# Antibody Fv replacements against a DUF5659 domain-containing protein

The target was a DUF5659 domain-containing protein from the Patescibacteria group.

Target sequence: MIKAEQTKLYETTDLALISVILLFSPDSLEVVNRENSHRVVFGFKKSDKLDKLVNRFWSRKLKIEPRAFFDGIKTAKARIYSEN

Starting Fv, with heavy (HC) and light (LC) chains each numbered sequentially: VH: EVQLVQSGAEVKKPGESLKISCKGSGYTITDYDIGWVRQMPGKGLEWMGDIDPGNSYAYYSEKFKVQVTISADKSISTAYLQWSSLKASDTAMYYCAREGYGYTPYYDYWGQGTLVTVSS VL: DIVMTQTPLSLSVTPGQPASISCRSSQSHNAYIKYLSLHWYLQKPGQSPQLLIYEVSKRFEGVPDRFSGSGSGTDFTLKISRVEAEDVGVYYCMQIQLIQDTFGQGTKVEIK

Computed backbone of the complex, before any changes:
Amino acid sequence: MIKAEQTKLYETTDLALISVILLFSPDSLEVVNRENSHRVVFGFKKSDKLDKLVNRFWSRKLKIEPRAFFDGIKTAKARIYSEN
Amino acid sequence: EVQLVQSGAEVKKPGESLKISCKGSGYTITDYDIGWVRQMPGKGLEWMGDIDPGNSYAYYSEKFKVQVTISADKSISTAYLQWSSLKASDTAMYYCAREGYGYTPYYDYWGQGTLVTVSS
Amino acid sequence: DIVMTQTPLSLSVTPGQPASISCRSSQSHNAYIKYLSLHWYLQKPGQSPQLLIYEVSKRFEGVPDRFSGSGSGTDFTLKISRVEAEDVGVYYCMQIQLIQDTFGQGTKVEIK
Repeated sequence: MIKAEQTKLYETTDLALISVILLFSPDSLEVVNRENSHRVVFGFKKSDKLDKLVNRFWSRKLKIEPRAFFDGIKTAKARIYSEN
Repeated sequence: EVQLVQSGAEVKKPGESLKISCKGSGYTITDYDIGWVRQMPGKGLEWMGDIDPGNSYAYYSEKFKVQVTISADKSISTAYLQWSSLKASDTAMYYCAREGYGYTPYYDYWGQGTLVTVSS
Repeated sequence: DIVMTQTPLSLSVTPGQPASISCRSSQSHNAYIKYLSLHWYLQKPGQSPQLLIYEVSKRFEGVPDRFSGSGSGTDFTLKISRVEAEDVGVYYCMQIQLIQDTFGQGTKVEIK
């Protein structure tokens, strides 16, 4: 089962979640799909660590330092609007 | 008063199953994750995994992912650590700990430990 | 993954003298590393670990003021201004990279 988790992507377009994942797990980013210029899709390599982060985000149990989160937003926006 | 009370010491043989427990009191169980930490004889602390008791979602260190099962029963404020087939190398002290909410998580309260001895 | 390295691994102290324990986290490709906090635990002989210092320098409830923590980035220090007999045990630092706990290998503090 380890191999199956490592080959699958968690996809999202949610800026807040993307910002958090890029802050905590930047190396998990595998794909940025810009085929629809109005809806950029980020694909992250699945892992138990990512699953825990995503679960805490959606269950509102994730606490993050406010300046860190703002930096995460800047990083996510730079990725969204980056050429090539 | 926040307390985590673990089940008693176990003496087992290789191949046997085991389920040990950690009962929390003095707080709302579903507001905090519970982590499991192993300490082998004479060694340091090793994180095994956590569980969110509110939705029973368990997360494992890669080392322990296929070796143990972590579960919870929120109706009785209890988390569990379980082996289907014990090995002699599972001989260790096992702690549960409550994961406090902060900007970076930390364990604020710990159980007293459960000594598991596995010998042929 | 973060690797936490403590120095020294063992420390013998004359009662009433100061002690200092260092904890260094490995560098990683984690953008959050500059916001990571470090925590300190004490495991007294025959007891479970207990929280001592959280968020680098904050003393947990009931912890005497002779314990202090400092540091930032990758380098952190726990100081005991005057070691007492009750302070013997193993001290662990802990830091989280991906909301997964990582402990240092421990520092055993003994009285001479």

All structures and binding effects described here came from computation rather than measurement.

## HC G102E/Y103D

The first design put acidic residues into CDR-H3 of the starting Fv, which had no reliable placement on the target and thus no assignable contacts. It was predicted to bind worse and was dropped. Its placement was also uncertain, so contacts could not explain the loss.

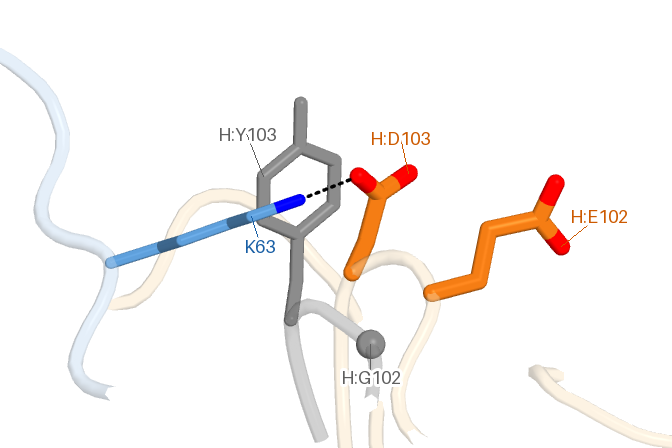
HC G102E/Y103D is shown near target K63, with the old binder laid onto the new pose, old side chains gray, new ones orange and target residues blue. Dashes in these pictures mark polar contacts in a single prediction; the text follows the consensus of the predictions, so the two can differ.

## HC Y57K

Lysine replaced a CDR-H2 tyrosine whose contacts in the starting Fv were likewise unknown. Predicted affinity rose, making this the best design so far. The Fv now took a defined position, where HC K57 formed a salt bridge with target D51 and lay against target N55. This charge pairing, unavailable to tyrosine, probably helped to orient the binder.

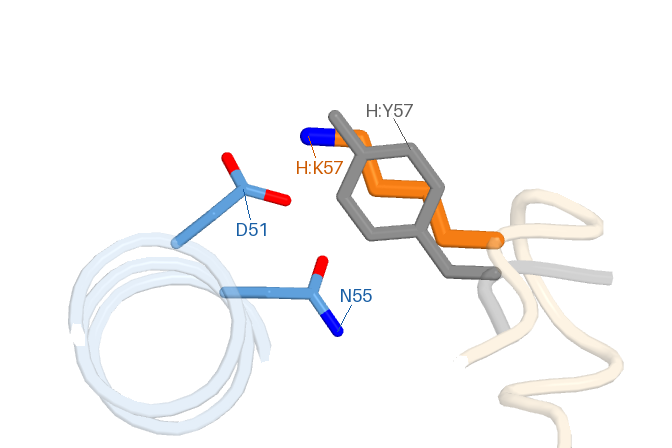
HC Y57K is shown with target D51 and N55.

## HC Y59R/Y103H and LC N30V/Y32H

Before these replacements, HC Y59 hydrogen-bonded to target D51 and touched K52, while HC Y103 rested on target I64 and E65. LC N30 and Y32 hydrogen-bonded to the target backbone at L23 and E65, respectively, and LC Y32 also contacted target F24, I64 and A68. A large predicted loss followed, and the design was rejected. No dependable binding mode remained, possibly because the tyrosines had supplied packing that the polar substitutes could not.

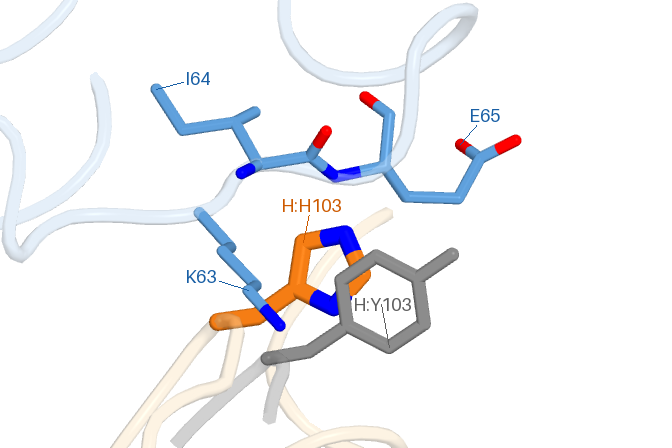
HC Y103H is shown with target K63, I64 and E65.

## HC D50W/K57Q/Y103W and LC L98E

HC D50 and K57 had formed salt bridges with target K52 and D51, respectively. HC Y103 had touched target I64 and E65, and LC L98 target F24, K49 and L53. The predicted effect was strongly negative, so none of the replacements was kept. The complex became uncertain, plausibly from breaking charge pairs while putting a carboxylate beside nonpolar residues.

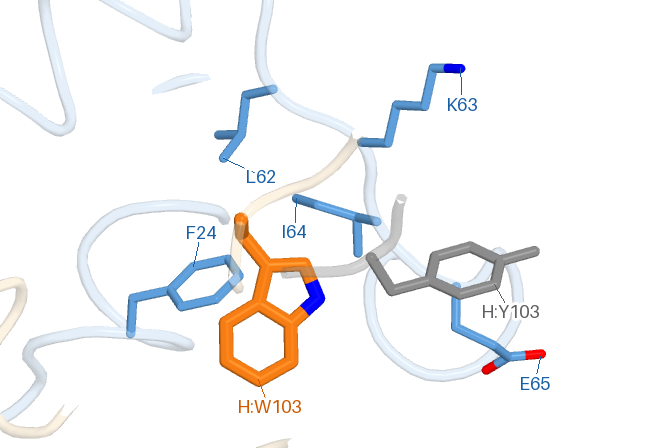
HC Y103W is laid onto the earlier design's pose, beside target F24 and L62 to E65.

## HC G100A/Y101L

In CDR-H3, HC G100 had no persistent target contact, and HC Y101 leaned on target K61. Replacing both was predicted to be advantageous, and they joined HC Y57K in the best design so far. HC L101 still met target K61, HC A100 stayed clear of the target, and HC Y103 gained contact with target K63. Alanine may have stiffened the loop, or leucine may have fitted more easily; neither was tested alone.

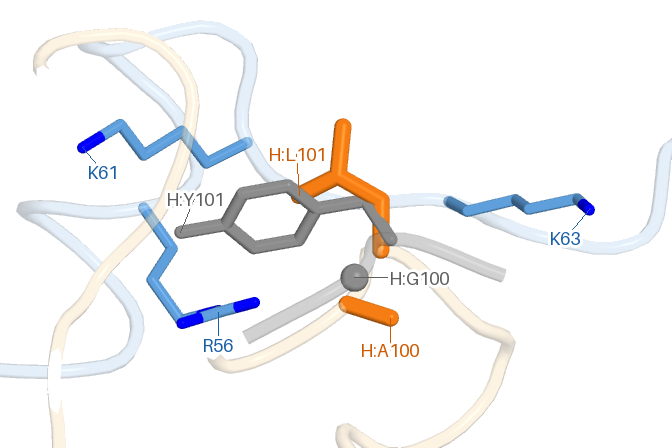
HC G100A/Y101L is shown with target R56, K61 and K63.

## HC D52G/N55T

Both original CDR-H2 residues hydrogen-bonded to target N55, and HC D52 also paired with the charge of target K61. Predicted affinity fell, and the replacements were discarded. Neither new residue held a lasting contact, suggesting that the lost polar interactions had been useful.

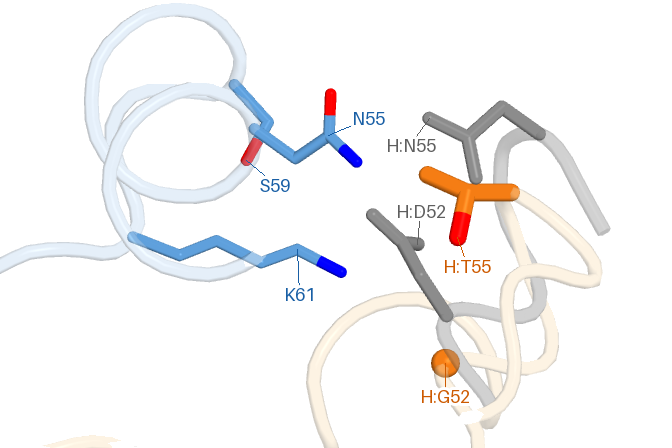
HC D52G/N55T is shown with target N55, S59 and K61.

## HC D52R/G102S and LC N30G/L98G

HC D52 had engaged target N55 and K61, and HC G102 had grazed target K63. LC N30 had hydrogen-bonded to the backbone of target F24, and LC L98 had contacted target F24 and K49. This design was predicted to bind far worse and was set aside. It had no trustworthy placement. Arginine probably faced repulsion from target K61, while the glycines removed LC side-chain contacts.

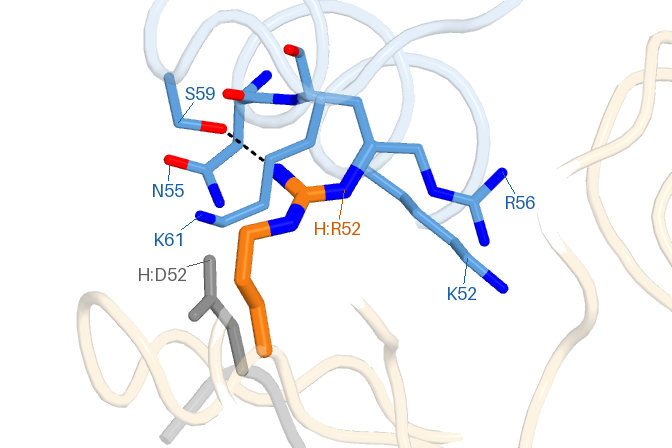
HC D52R is shown with target K52, N55, R56, S59 and K61.

## LC I99D

Aspartate replaced a CDR-L3 isoleucine that sat against target D48, K49 and K52. The predicted effect was negative, so isoleucine stayed. LC D99 reached only target K49, although LC Y35 gained a hydrogen bond to target D71. Despite the nearby lysines, this site seemed to prefer nonpolar bulk, and target D48 may have repelled the carboxylate.

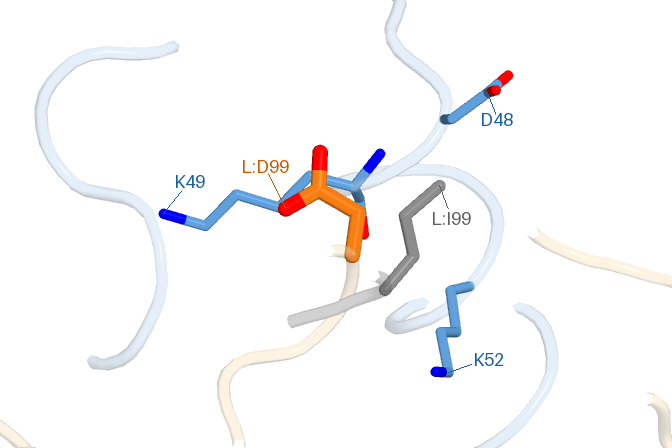
LC I99D is shown with target D48, K49 and K52.

## LC Y35E/I96D/I99F/D101L

Of the residues replaced, only LC I99 consistently touched the target, at D48, K49 and K52. The combination gave a predicted gain and was carried forward whole. LC F99 nestled among target F24, K52, L53, R56 and L62, and its backbone hydrogen-bonded to target K52. LC Q100 also reached target K49. The ring probably filled a hydrophobic patch, though the accompanying replacements may have contributed indirectly.

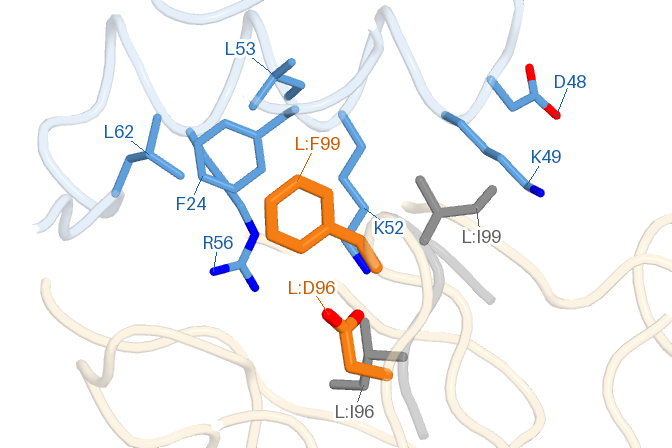
LC I96D/I99F is shown with target residues including F24, K52, L53, R56 and L62.

## LC N30Y

In the best design so far, LC N30 of CDR-L1 only brushed target F24. Tyrosine was predicted to be tolerated, with no clear gain, and was not adopted. It lay more fully against target F24, but that extra contact apparently added little.

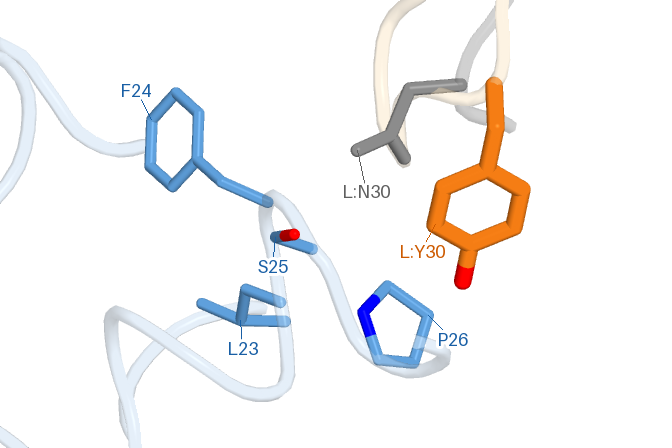
LC N30Y is shown with target L23, F24, S25 and P26.

## HC D31E and LC F99H

HC D31 had made marginal contact with target K61, whereas LC F99 had covered the patch around target F24, L53 and L62. The pair was predicted to be damaging and was not kept. HC E31 remained marginal. LC H99 retained target K52 and L53 but lost F24, R56 and L62, making its smaller, more polar ring the likelier cause.

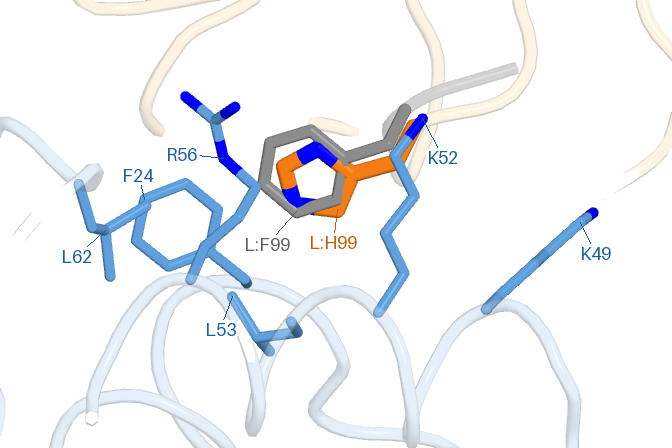
LC F99H is shown with target F24, K49, K52, L53, R56 and L62.

## HC P105Y and LC K34A

Neither HC P105 in CDR-H3 nor LC K34 in CDR-L1 had a regular partner on the target. With both replaced, the Fv was predicted to bind better and became the best design so far. HC Y105 packed against target K52 and R56, while LC A34 made no lasting contact. Backbone hydrogen bonds appeared from HC L101 to target K63 and from LC Y32 to target L23, and that from HC T30 to target K61 disappeared. Aromatic packing along the long basic side chains may have helped, as may removing a positive charge from a binder facing a lysine-rich site.

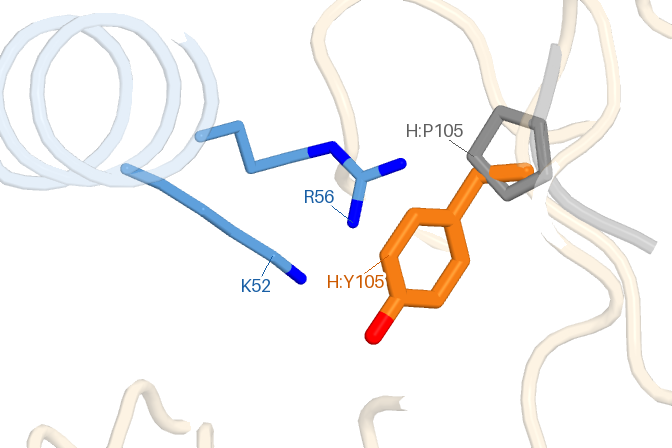
HC P105Y is shown with target K52 and R56.

## HC Y59L and LC L98W

HC Y59 had rested on target D51 and K52, and LC L98 on target K49. Predicted affinity was essentially unchanged, and neither replacement was retained. HC L59 shifted to target D48 and K49, while LC W98 spread over target F24, S25, K49, L50 and L53. HC D33 traded its salt bridge with target K61 for one with K52, and HC D52 lost its hydrogen bonds to target N55 and S59. Gains and losses may have cancelled.

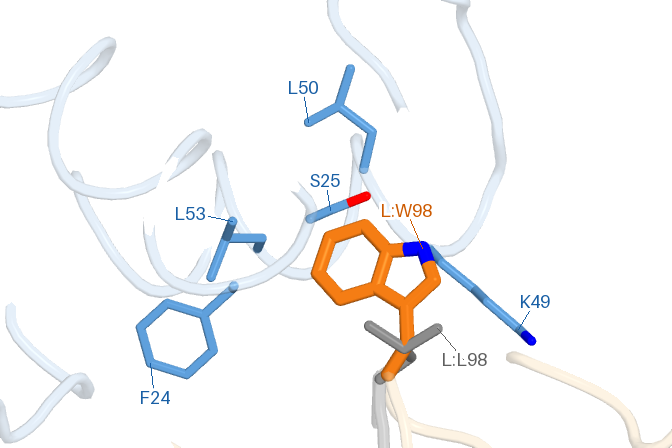
LC L98W is shown with target F24, S25, K49, L50 and L53.

## HC D31Y/Y59A

This design replaced HC D31, which skimmed target K61, and HC Y59, which lay against target D51 and K52. Predicted affinity fell sharply, and the design was dropped. The Fv could no longer be placed reliably. Because leucine had been tolerated at HC 59 in another pairing, alanine may simply have been too small, although HC D31Y could also have contributed.

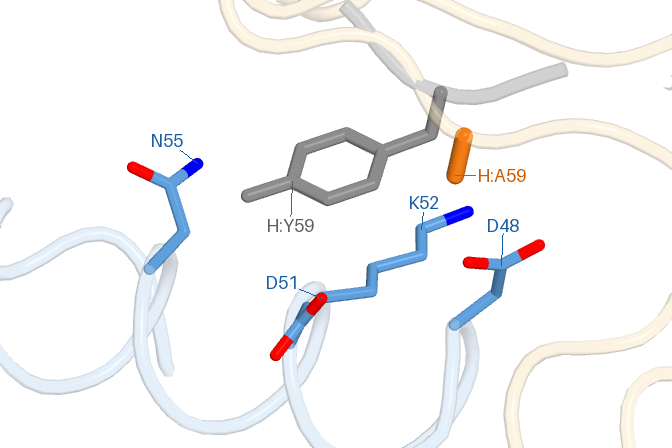
HC Y59A is shown with target D48, D51, K52 and N55.

## HC Y32L

Leucine replaced a CDR-H1 tyrosine in glancing contact with target K61. The predicted effect was neutral, and tyrosine stayed. HC L32 touched target K61 just as lightly, consistent with a peripheral position. Changes elsewhere may have balanced: HC D33 gained a salt bridge with target K52, while HC D52 lost hydrogen bonds to target N55 and S59.

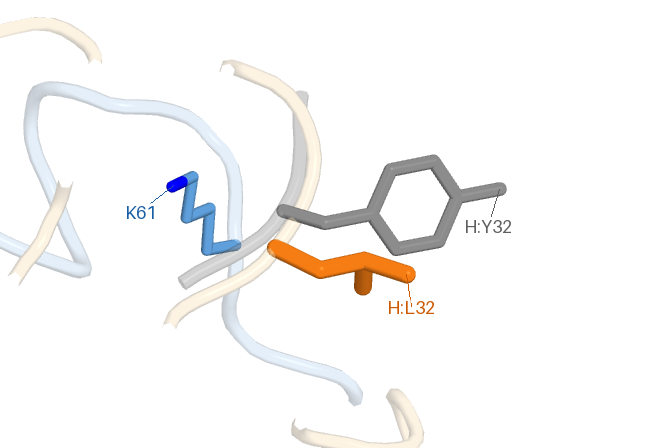
HC Y32L is shown with target K61.

## HC D52Q

HC D52 had hydrogen-bonded to target N55 and S59 and formed a salt bridge with target K61. Glutamine alone was predicted to be severely damaging and was rejected. No credible binding mode survived. Together with the glycine and arginine designs, this suggested a need for a short, negatively charged side chain, with longer substitutes perhaps also crowding the site.

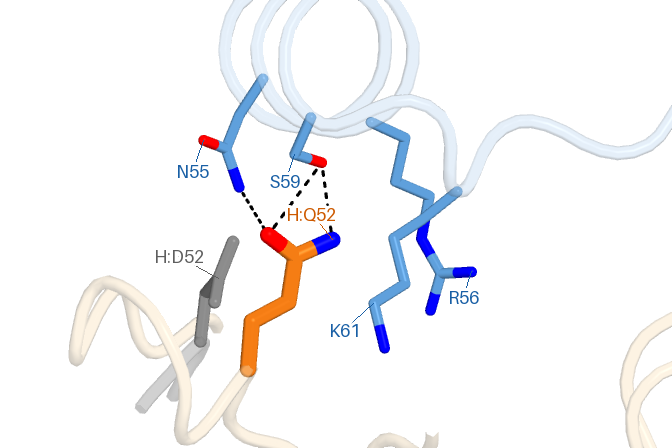
HC D52Q is shown with target N55, R56, S59 and K61.

## HC D31E/D50L/Y59A/Y103L

HC D31 had lightly touched target K61, and HC D50 had paired with target K52. HC Y59 had contacted target D51 and K52, and HC Y103 target K63 and I64. The result was a large predicted loss, and the design was discarded. Its placement was unresolved, possibly because a salt bridge and aromatic packing were removed together.

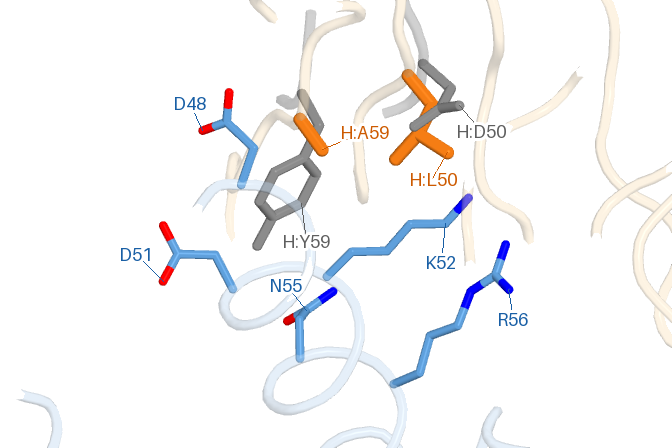
HC D50L/Y59A is shown with target D48, D51, K52, N55 and R56.

## HC Y57K/G100A/Y101L/P105Y and LC K34A/Y35E/I96D/I99F/D101L

These replacements made up the best design overall. It was predicted to bind far better than the starting Fv, although its interface was modelled with only moderate confidence.

Final sequence: VH: EVQLVQSGAEVKKPGESLKISCKGSGYTITDYDIGWVRQMPGKGLEWMGDIDPGNSKAYYSEKFKVQVTISADKSISTAYLQWSSLKASDTAMYYCAREALGYTYYYDYWGQGTLVTVSS VL: DIVMTQTPLSLSVTPGQPASISCRSSQSHNAYIAELSLHWYLQKPGQSPQLLIYEVSKRFEGVPDRFSGSGSGTDFTLKISRVEAEDVGVYYCMQDQLFQLTFGQGTKVEIK

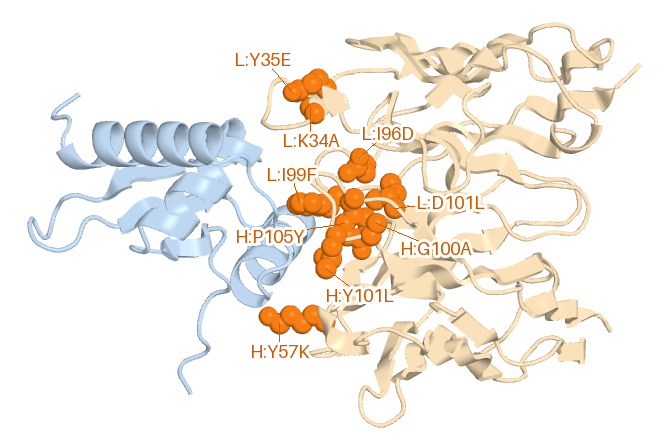
The whole final complex is shown with the target pale blue, the binder pale orange and side chains that differ from the start as orange spheres.

The predictions favored acidic HC residues facing the target's basic side chains: HC D52 with target K61, HC D50 with target K52, HC D33 with target R56 and K61, and HC E99 with target R56. Among these, only HC D52 was tested alone. Lysine was favored at HC 57, near target D51 and N55, although its salt bridge was absent from the final model.

They also favored aromatic and nonpolar packing: phenylalanine at LC 99 against target F24, L53 and L62, tyrosine at HC 105 along target K52 and R56, and leucine at HC 101 beside target K61. Each arrived with other replacements, so individual credit remained uncertain. HC Y103 and LC Y32 covered the region around target I64, and HC 59 appeared to need a sizeable uncharged side chain.

The predictions argued against replacing HC D52, putting polar or acidic residues at LC 99, or stripping several salt bridges and contacting tyrosines at once. Extra bulk at LC 30 or LC 98 added contact without a clear predicted gain in the designs tested.